# Minibinder design against the K(+)/H(+) antiporter NhaP2

The target was the Pseudomonas K(+)/H(+) antiporter NhaP2, possibly a single domain of it.

Target sequence: MFSQAPQRGLDLRFFGDFVLEGDAQLGAVSALYGLKLEGIDPDMPLSRFITQKVGGAPVVGDQVEWNNTIWTVAVMDGNKIGKVGVRFPEGSRPGPGLFL

Starting binder sequence: SAEEAVERRIAAVEERVRRYGSEESERRFRRLKRLYYRAVRRGEVSEQKLAQLVRSILDNFERELAQ

Here is the predicted structure of the unmutated complex.
């Protein structure tokens, strides 16, 4: 797990298959990747959702598991998560291990 | 429309990925394209919110290719 902040030119793919903005709305993220969103405000920013899951001040490299998918803090923007890496979402294939 | 703009953008970025991207970038892009059209078909999120999200992901693909 990485502890240093990303620098200019750093390959953000290192944090996942896709990199999402922290201000992306959880409802849209869930719809795109085919994830279950139960009882959670669909307008909640991804940054706030991941921060809540971390349970403290997030740092680059922090990971949470949600919907059988790994979400990694890729970039901090001040005290907020600026970008989030997503690993192995397979929205088009129902099957073991690769779909969530 | 927001959908038409995103689809034009997908086509443009797809061409750059095919031309300049790695095999891995092509696989990731095909997956994004598949996810987008499925989400459009299912209609569970507004076109504008989906378009905003996908545009930001496409921006990240373009930044990868520029490196």
């Amino acid at each position: 797990m990485f502890s240093q902040a990303p620098q200019r030119g750093l390959d953000l793919r290192f944090f996942g298959d896709f990199v999402l903005e922290g201000d992306a709305q959880l409802g849209a993220v869930s719809a795109l990747y085919g994830l279950k969103l139960e009882g959670i405000d669909p307008d909640m920013p991804l940054s706030r959702f991941i921060t809540q899951k971390v349970g403290g001040a997030p740092v680059v490299g922090d990971q949470v598991e949600w919907n059988n998918t790994i979400w990694t803090v890729a970039v901090m923007d001040g005290n907020k998560i600026g970008k989030v890496g997503v690993r192995f979402p397979e929205g088009s294939r129902p099957g073991p291990g690769l779909f969530l | 429309s927001a959908e038409e703009a995103v689809e034009r953008r997908i086509a443009a970025v797809e061409e750059r990925v095919r031309r300049y991207g790695s095999e891995e970038s092509e696989r990731r892009f095909r997956r994004l394209k598949r996810l987008y059209y499925r989400a459009v078909r299912r209609g569970e999120v507004s076109e504008q919110k989906l378009a905003q999200l996908v545009r930001s992901i496409l921006d990240n693909f373009e930044r990868e290719l520029a490196q």

All structures and binding outcomes described here were computed, and none came from an experiment.

## 1. A39I/L53I

With A39I/L53I, the complex was predicted to form far less readily than with the starting binder. Ala39, in binder helix 2, had grazed target Ala31 and Leu32, while Leu53, in helix 3, had rested against target Ala28, Val29 and Leu32. The candidate could not be placed reliably on the target. Isoleucine branches close to the backbone and may have fitted poorly at either site, so the starting binder remained the current lead.

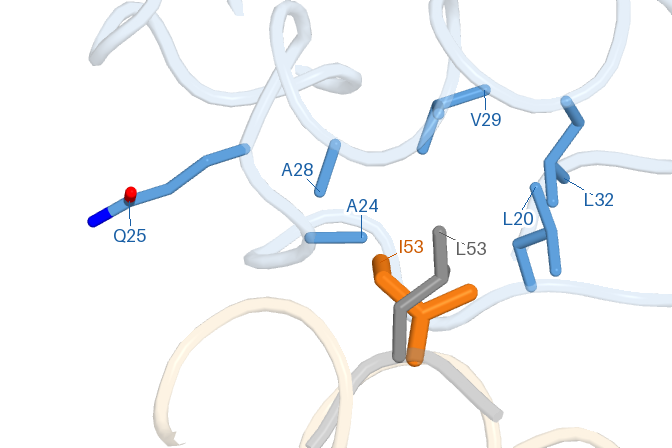
L53I near target Ala28, Val29 and Leu32, with the old side chain in gray, the new one in orange and target residues in blue. These views use one predicted model apiece and draw its polar contacts as dashes; only those that persist from model to model count as bonds in the text.

## 2. Y37H

Y37H was predicted to benefit binding relative to the starting binder. Neither tyrosine nor histidine at this helix 2 position kept in contact with the target. Elsewhere, binder Asn60 gained hydrogen bonds to target Glu21 and Lys83, and binder Phe61 lost contact with target Phe18. Any benefit was presumably indirect, perhaps through a small adjustment of the helices. This candidate became the current lead.

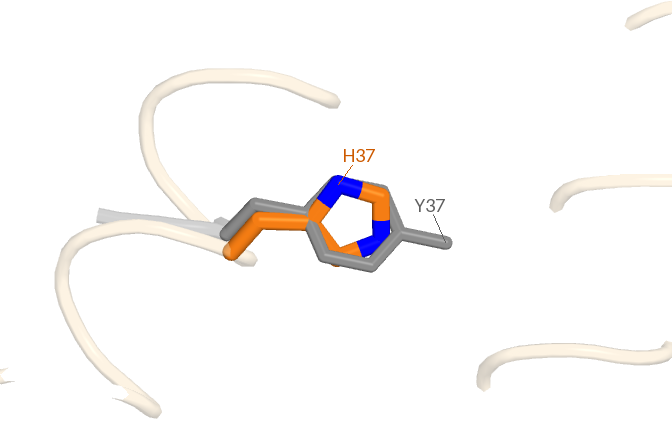
Y37H, with no target residue close enough to be drawn.

## 3. L35Q/R42A

The L35Q/R42A candidate bound about as well as the current lead in the model. In binder helix 2, Gln35 lay against target Leu32 and Tyr33 just as leucine had, suggesting that a polar side chain of similar size could serve there. Position 42 had no lasting target contact as arginine or alanine. Binder Arg28 picked up a contact with target Phe18, but the pair was not kept.

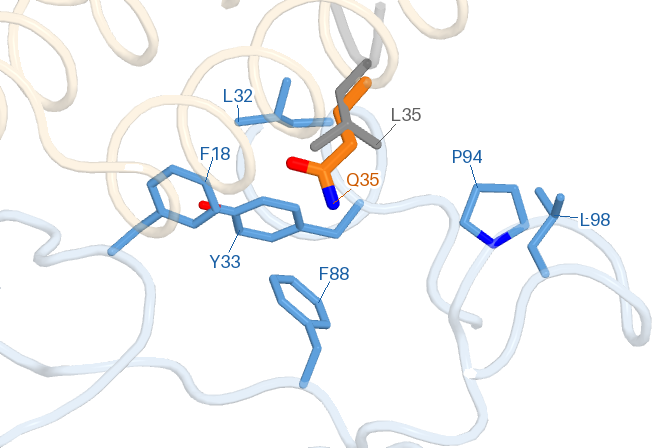
L35Q near target Phe18, Leu32 and Tyr33.

## 4. A39R/R42M

Set against the current lead, A39R/R42M showed far inferior predicted binding and was dropped. Binder Ala39 had touched target Leu32. Arg39 kept that contact, reached target Ala31 and hydrogen-bonded to its backbone, but binder Val45 lost contact with target Ala28. Met42, like the arginine before it, stayed clear of the target. The long side chain at 39 may have pushed the neighboring binder loop away, although this candidate did not separate the two mutations.

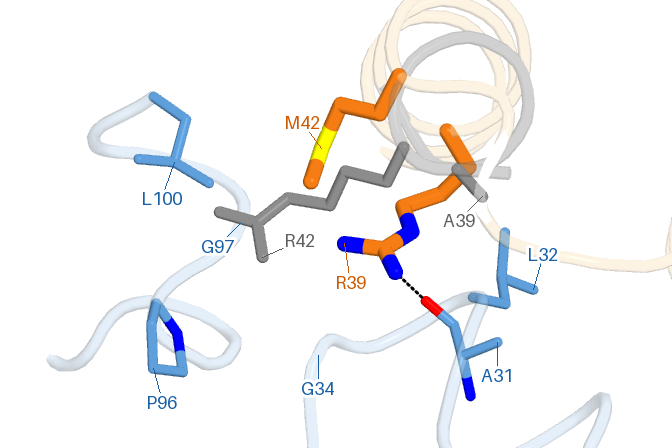
A39R/R42M near target Ala31, Leu32 and Gly34.

## 5. L35M

Predicted binding by L35M trailed that of the current lead, and leucine stayed. Methionine retained the contacts with target Leu32 and Tyr33 and extended to target Phe18, while binder Glu64 came near the similarly charged target Asp11. That repulsion may have cost something, but the contacts did not clearly explain why methionine lost ground where glutamine had been tolerated.

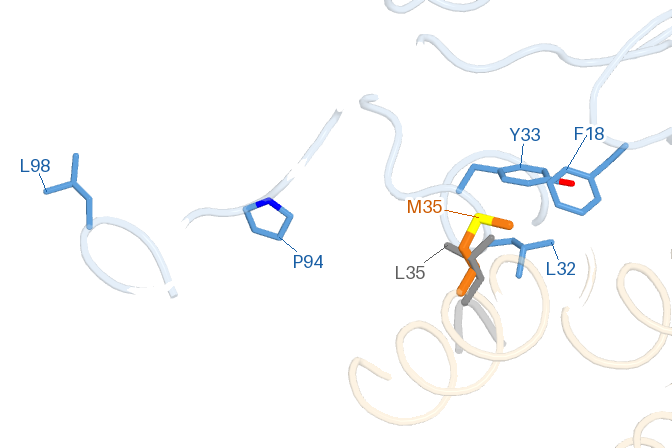
L35M near target Phe18, Leu32 and Tyr33.

## 6. N60D

For N60D, the computed verdict was an impaired binder, and it was not carried forward. Asn60, in binder helix 3, had hydrogen-bonded to the backbone of target Val19 and to target Glu21 and Lys83. Aspartate made a salt bridge with Lys83 but lost the Val19 bond and placed a negative charge beside Glu21. Binder Arg31 also lost contact with target Phe88. A neutral amide, which can both donate and accept hydrogen bonds, seemed better suited to this strand and its mixed charges.

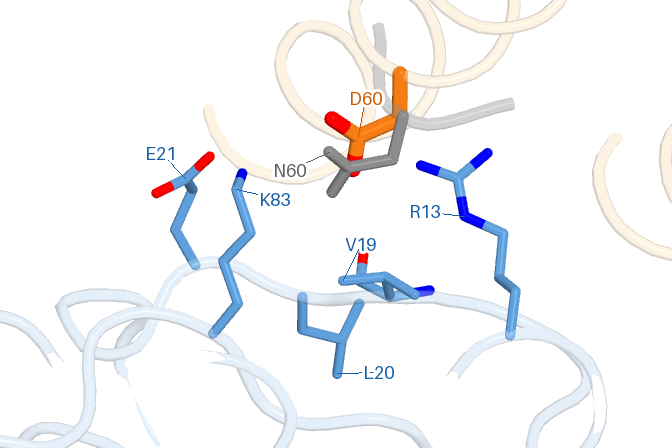
N60D near target Val19, Glu21 and Lys83.

## 7. V45T

After V45T, the complex was expected to form about as readily as with the current lead. Val45, in the loop between binder helices 2 and 3, had touched target Ala28 and Ala31, whereas threonine touched only Ala31. The two side chains have nearly the same shape, and this part of the interface apparently tolerated a hydroxyl. Valine was retained.

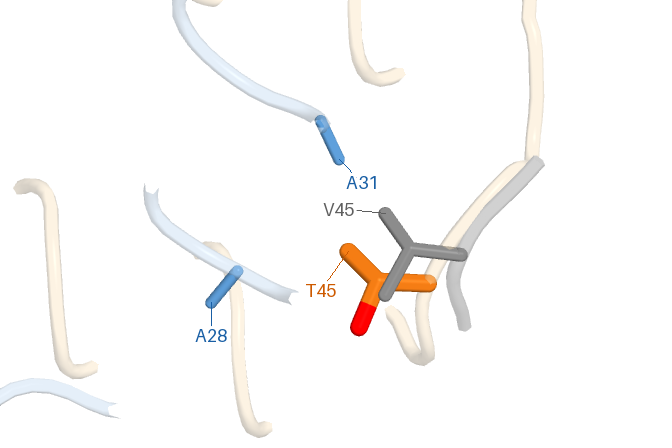
V45T near target Ala28 and Ala31.

## 8. V17I

V17I was likely neutral for binding, according to the prediction, and was not kept. Position 17 lay in binder helix 1 and did not engage the target with either side chain. Binder Phe61 regained its contact with target Phe18, which brought no evident advantage.

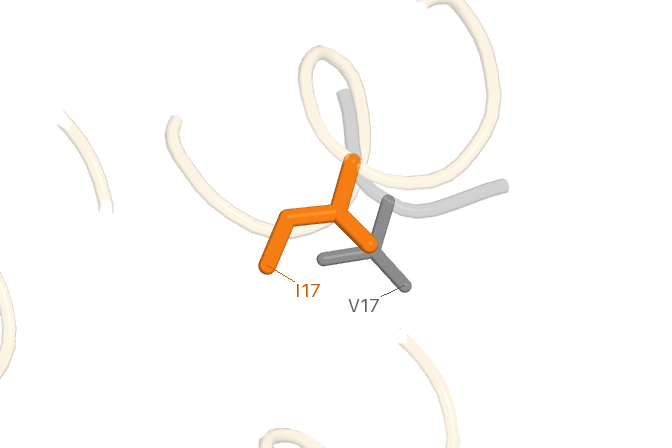
V17I, with no target residue near enough to be shown.

## 9. R42L

In the model, R42L bound about the same as the current lead. Neither arginine nor leucine at this helix 2 position held a contact with the target, so removing the charge had little to disturb. Arginine stayed. The result also pointed to position 39 as the likelier source of the loss with A39R/R42M.

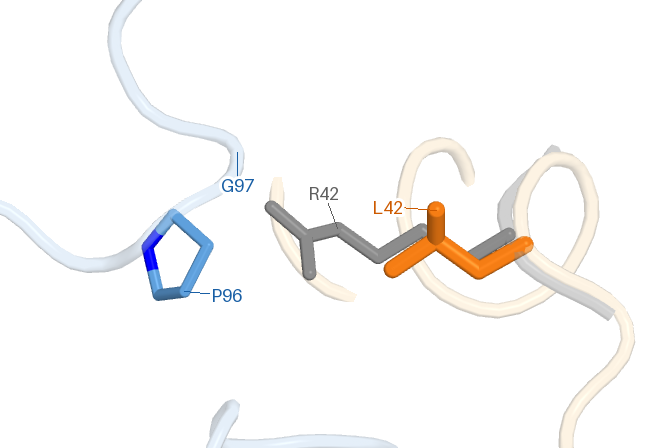
R42L near target Pro96 and Gly97.

## 10. L50M

Compared with the current lead, L50M was indistinguishable in predicted binding. Leu50, in binder helix 3, had leaned on target Leu32. Methionine preserved that contact and added target Ala31. Either nonpolar side chain appeared to cover this face of the target helix adequately, and leucine was kept.

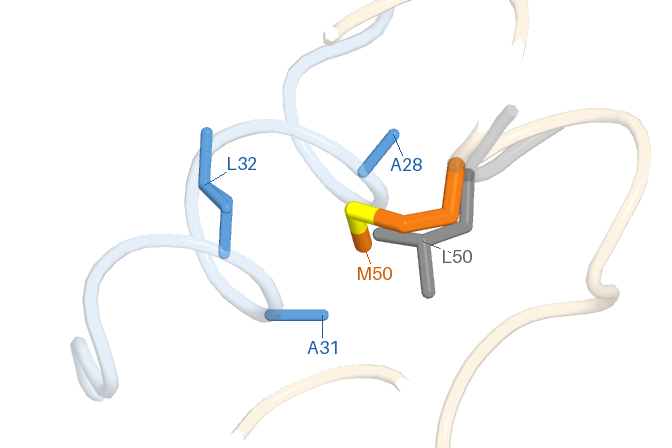
L50M near target Ala28, Ala31 and Leu32.

## 11. A39F

Computed binding by A39F fell far behind that of the current lead. Binder Ala39 had sat against target Leu32, and with phenylalanine there the model found no dependable arrangement of the complex. This mutation tested position 39 alone. Together with the isoleucine and arginine candidates, it suggested that the space beside the target helix was too tight for a large side chain. Alanine stayed.

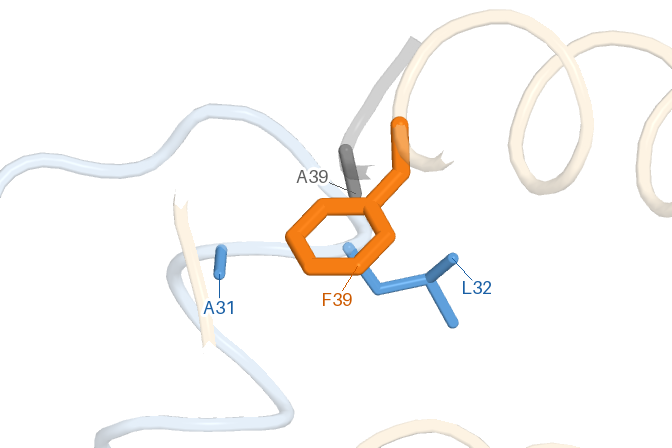
A39F near target Ala31 and Leu32.

## 12. N60Y

The predicted verdict on N60Y was a weaker binder than the current lead. Tyrosine lay against target Leu12 and Val19 but made none of the asparagine's hydrogen bonds. Binder Phe61 regained target Phe18, while binder Glu64 no longer rested against target Arg13. Both aspartate and tyrosine had given up the bond to the target's Val19 backbone, a plausible shared reason for their losses. Asparagine was retained.

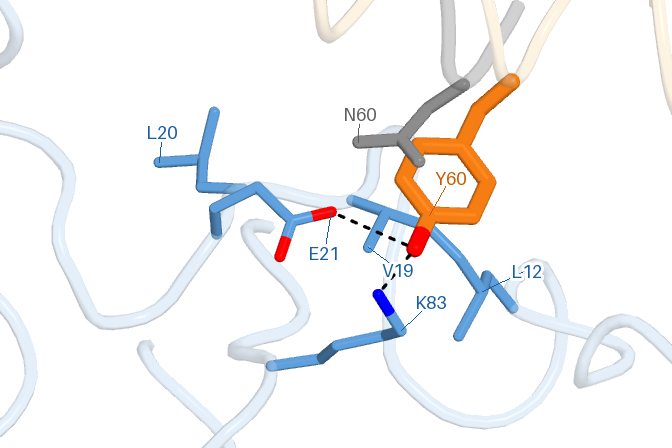
N60Y near target Leu12, Val19, Glu21 and Lys83.

## 13. L53F

With L53F, the complex was predicted to form much less readily, and the mutation was dropped. Phenylalanine kept the leucine's contacts with target Ala28, Val29 and Leu32 and spread to target Leu20, Ala24 and Tyr33. Binder Phe61 regained target Phe18, but binder Val45 lost target Ala28. The ring probably overfilled a site that leucine already fitted, so touching more of the target did not help.

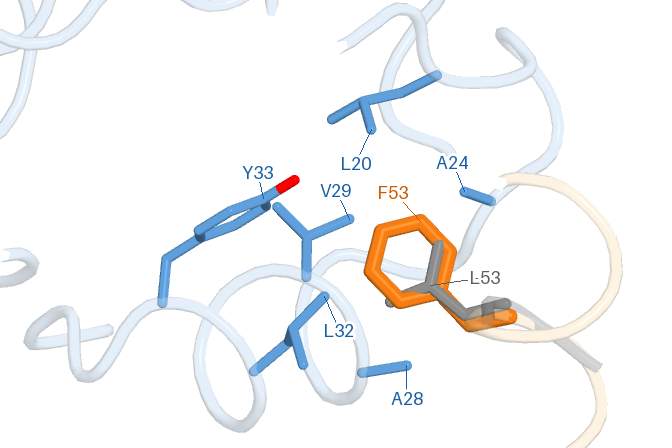
L53F among target Leu20, Ala24, Ala28, Val29, Leu32 and Tyr33.

## 14. R63K

R63K was predicted to be neutral for binding relative to the current lead. Arg63, in binder helix 3, had been close to the positively charged target Lys83, whereas lysine made no persistent target contact. Relieving that apparent repulsion brought no gain, perhaps because flexible surface side chains can readily avoid one another. The lead was unchanged.

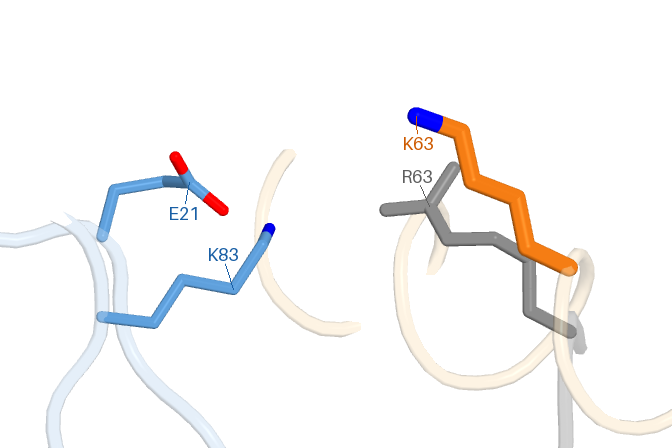
R63K near target Glu21 and Lys83.

## 15. R34Y/R38E

The R34Y/R38E candidate was modelled as binding about as well as the current lead. In binder helix 2, Arg34 had made no regular target contact, and tyrosine only brushed target Pro94, Pro96 and Gly97. Binder Arg38 had touched target Gly97 and hydrogen-bonded to its backbone, and glutamate lost both interactions. The target's proline- and glycine-rich tail therefore seemed to contribute little. Neither mutation was kept.

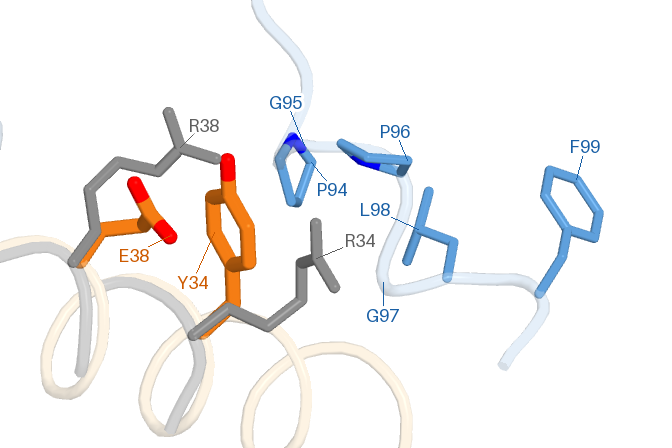
R34Y/R38E near target Pro94, Pro96 and Gly97.

## 16. R16L/I57H

Against the current lead, R16L/I57H showed far superior predicted binding. Position 16, in binder helix 1, stayed off the target before and after. In helix 3, Ile57 had touched target Leu20, whereas His57 lay against target Phe18 and hydrogen-bonded to target Tyr33. Binder Phe61 regained Phe18, binder Asn60 lost its bonds to target Glu21 and Lys83, and binder Arg63 was no longer close to Lys83.

Histidine offers a compact ring with polar nitrogens, a plausible match for an aromatic patch bearing a tyrosine hydroxyl. Neither mutation was tested alone, however, so the gain belonged to the pair. Both were carried into the new lead.

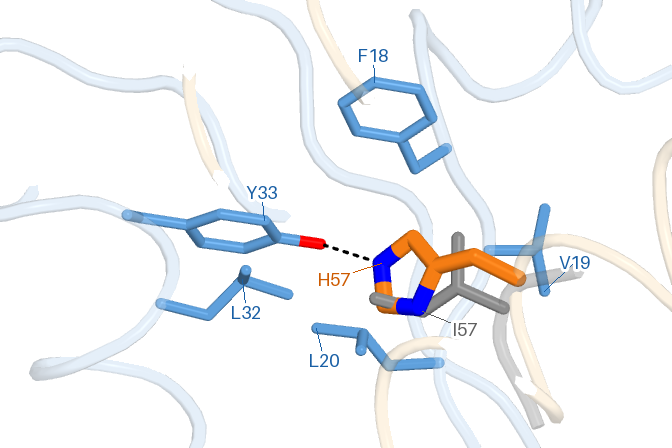
I57H near target Phe18, Leu20 and Tyr33.

## 17. H57Y

Predicted binding by H57Y lagged far behind that of the current lead. Binder His57 had combined contact with target Phe18 and a hydrogen bond to target Tyr33, but the tyrosine candidate had no reliably modelled binding position. Tyrosine is longer than either histidine or isoleucine, and its ring and hydroxyl may not have fitted the space. Histidine stayed.

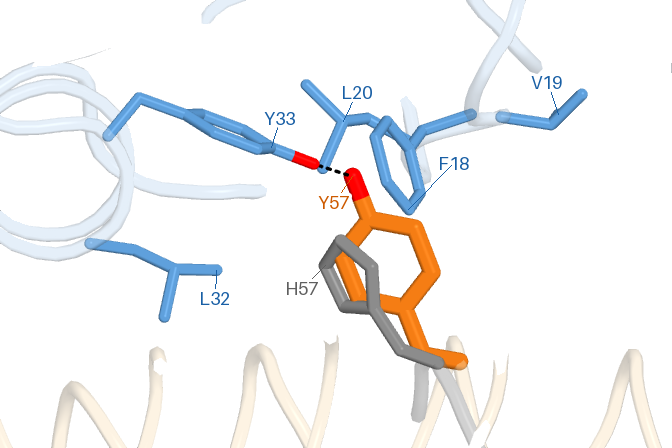
H57Y near target Phe18, Leu20 and Tyr33.

## 18. R28M/Q67H

For R28M/Q67H, the model's verdict was impaired binding. Arg28, in binder helix 2, had lain along target Arg13 and Asp17 and hydrogen-bonded to the Asp17 backbone. Methionine touched target Asp17 and Phe18 but could not supply that bond. The binder shifted on the target, and binder Arg31 lost target Phe18. Position 67, at the binder's C-terminus, made no sustained contact in either form. The lost hydrogen bond was the likelier cause, though it was not isolated, and the pair was dropped.

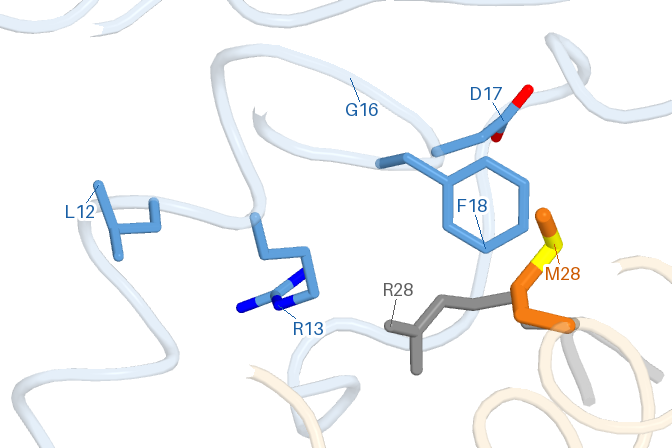
R28M near target Arg13, Asp17 and Phe18.

## The best design and what the target favored

The best design was candidate 16, carrying R16L/Y37H/I57H. It was predicted to bind far better than the starting binder, with a confidently modelled interface.

Final binder sequence: SAEEAVERRIAAVEELVRRYGSEESERRFRRLKRLYHRAVRRGEVSEQKLAQLVRSHLDNFERELAQ

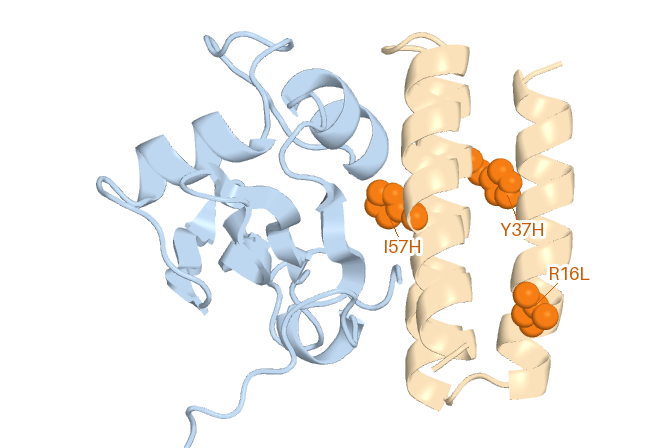
The final complex, with the target in pale blue, the binder in pale orange and side chains that differ from the start as orange spheres.

Binder helices 2 and 3 carried the interface. Against the target helix bearing Ala28, Val29, Ala31 and Leu32, the predictions favored small to medium nonpolar side chains: binder Ala39, Val45, Leu50, Leu53 and Val54. Threonine at 45 and methionine at 50 were tolerated. Binder Lys49 and Arg42 added hydrogen bonds to target Gln25 and the Ala31 backbone, although Arg42 had been replaceable in an earlier lead.

Target Phe18 formed a second center, surrounded by binder Arg31, Leu32, Leu35, His57 and Phe61. Here the predictions favored leucine over methionine at 35, and histidine at 57, where it bonded to target Tyr33. Along the neighboring target strand, they favored side chains able to hydrogen-bond to the backbone, with binder Arg28 at target Asp17 and binder Asn60 at target Val19.

The predictions argued against bulky residues at binder positions 39 and 53, tyrosine at 57, and aspartate or tyrosine at 60. Overall, they favored a close fit and well-placed hydrogen bonds over larger side chains that simply reached more of the target.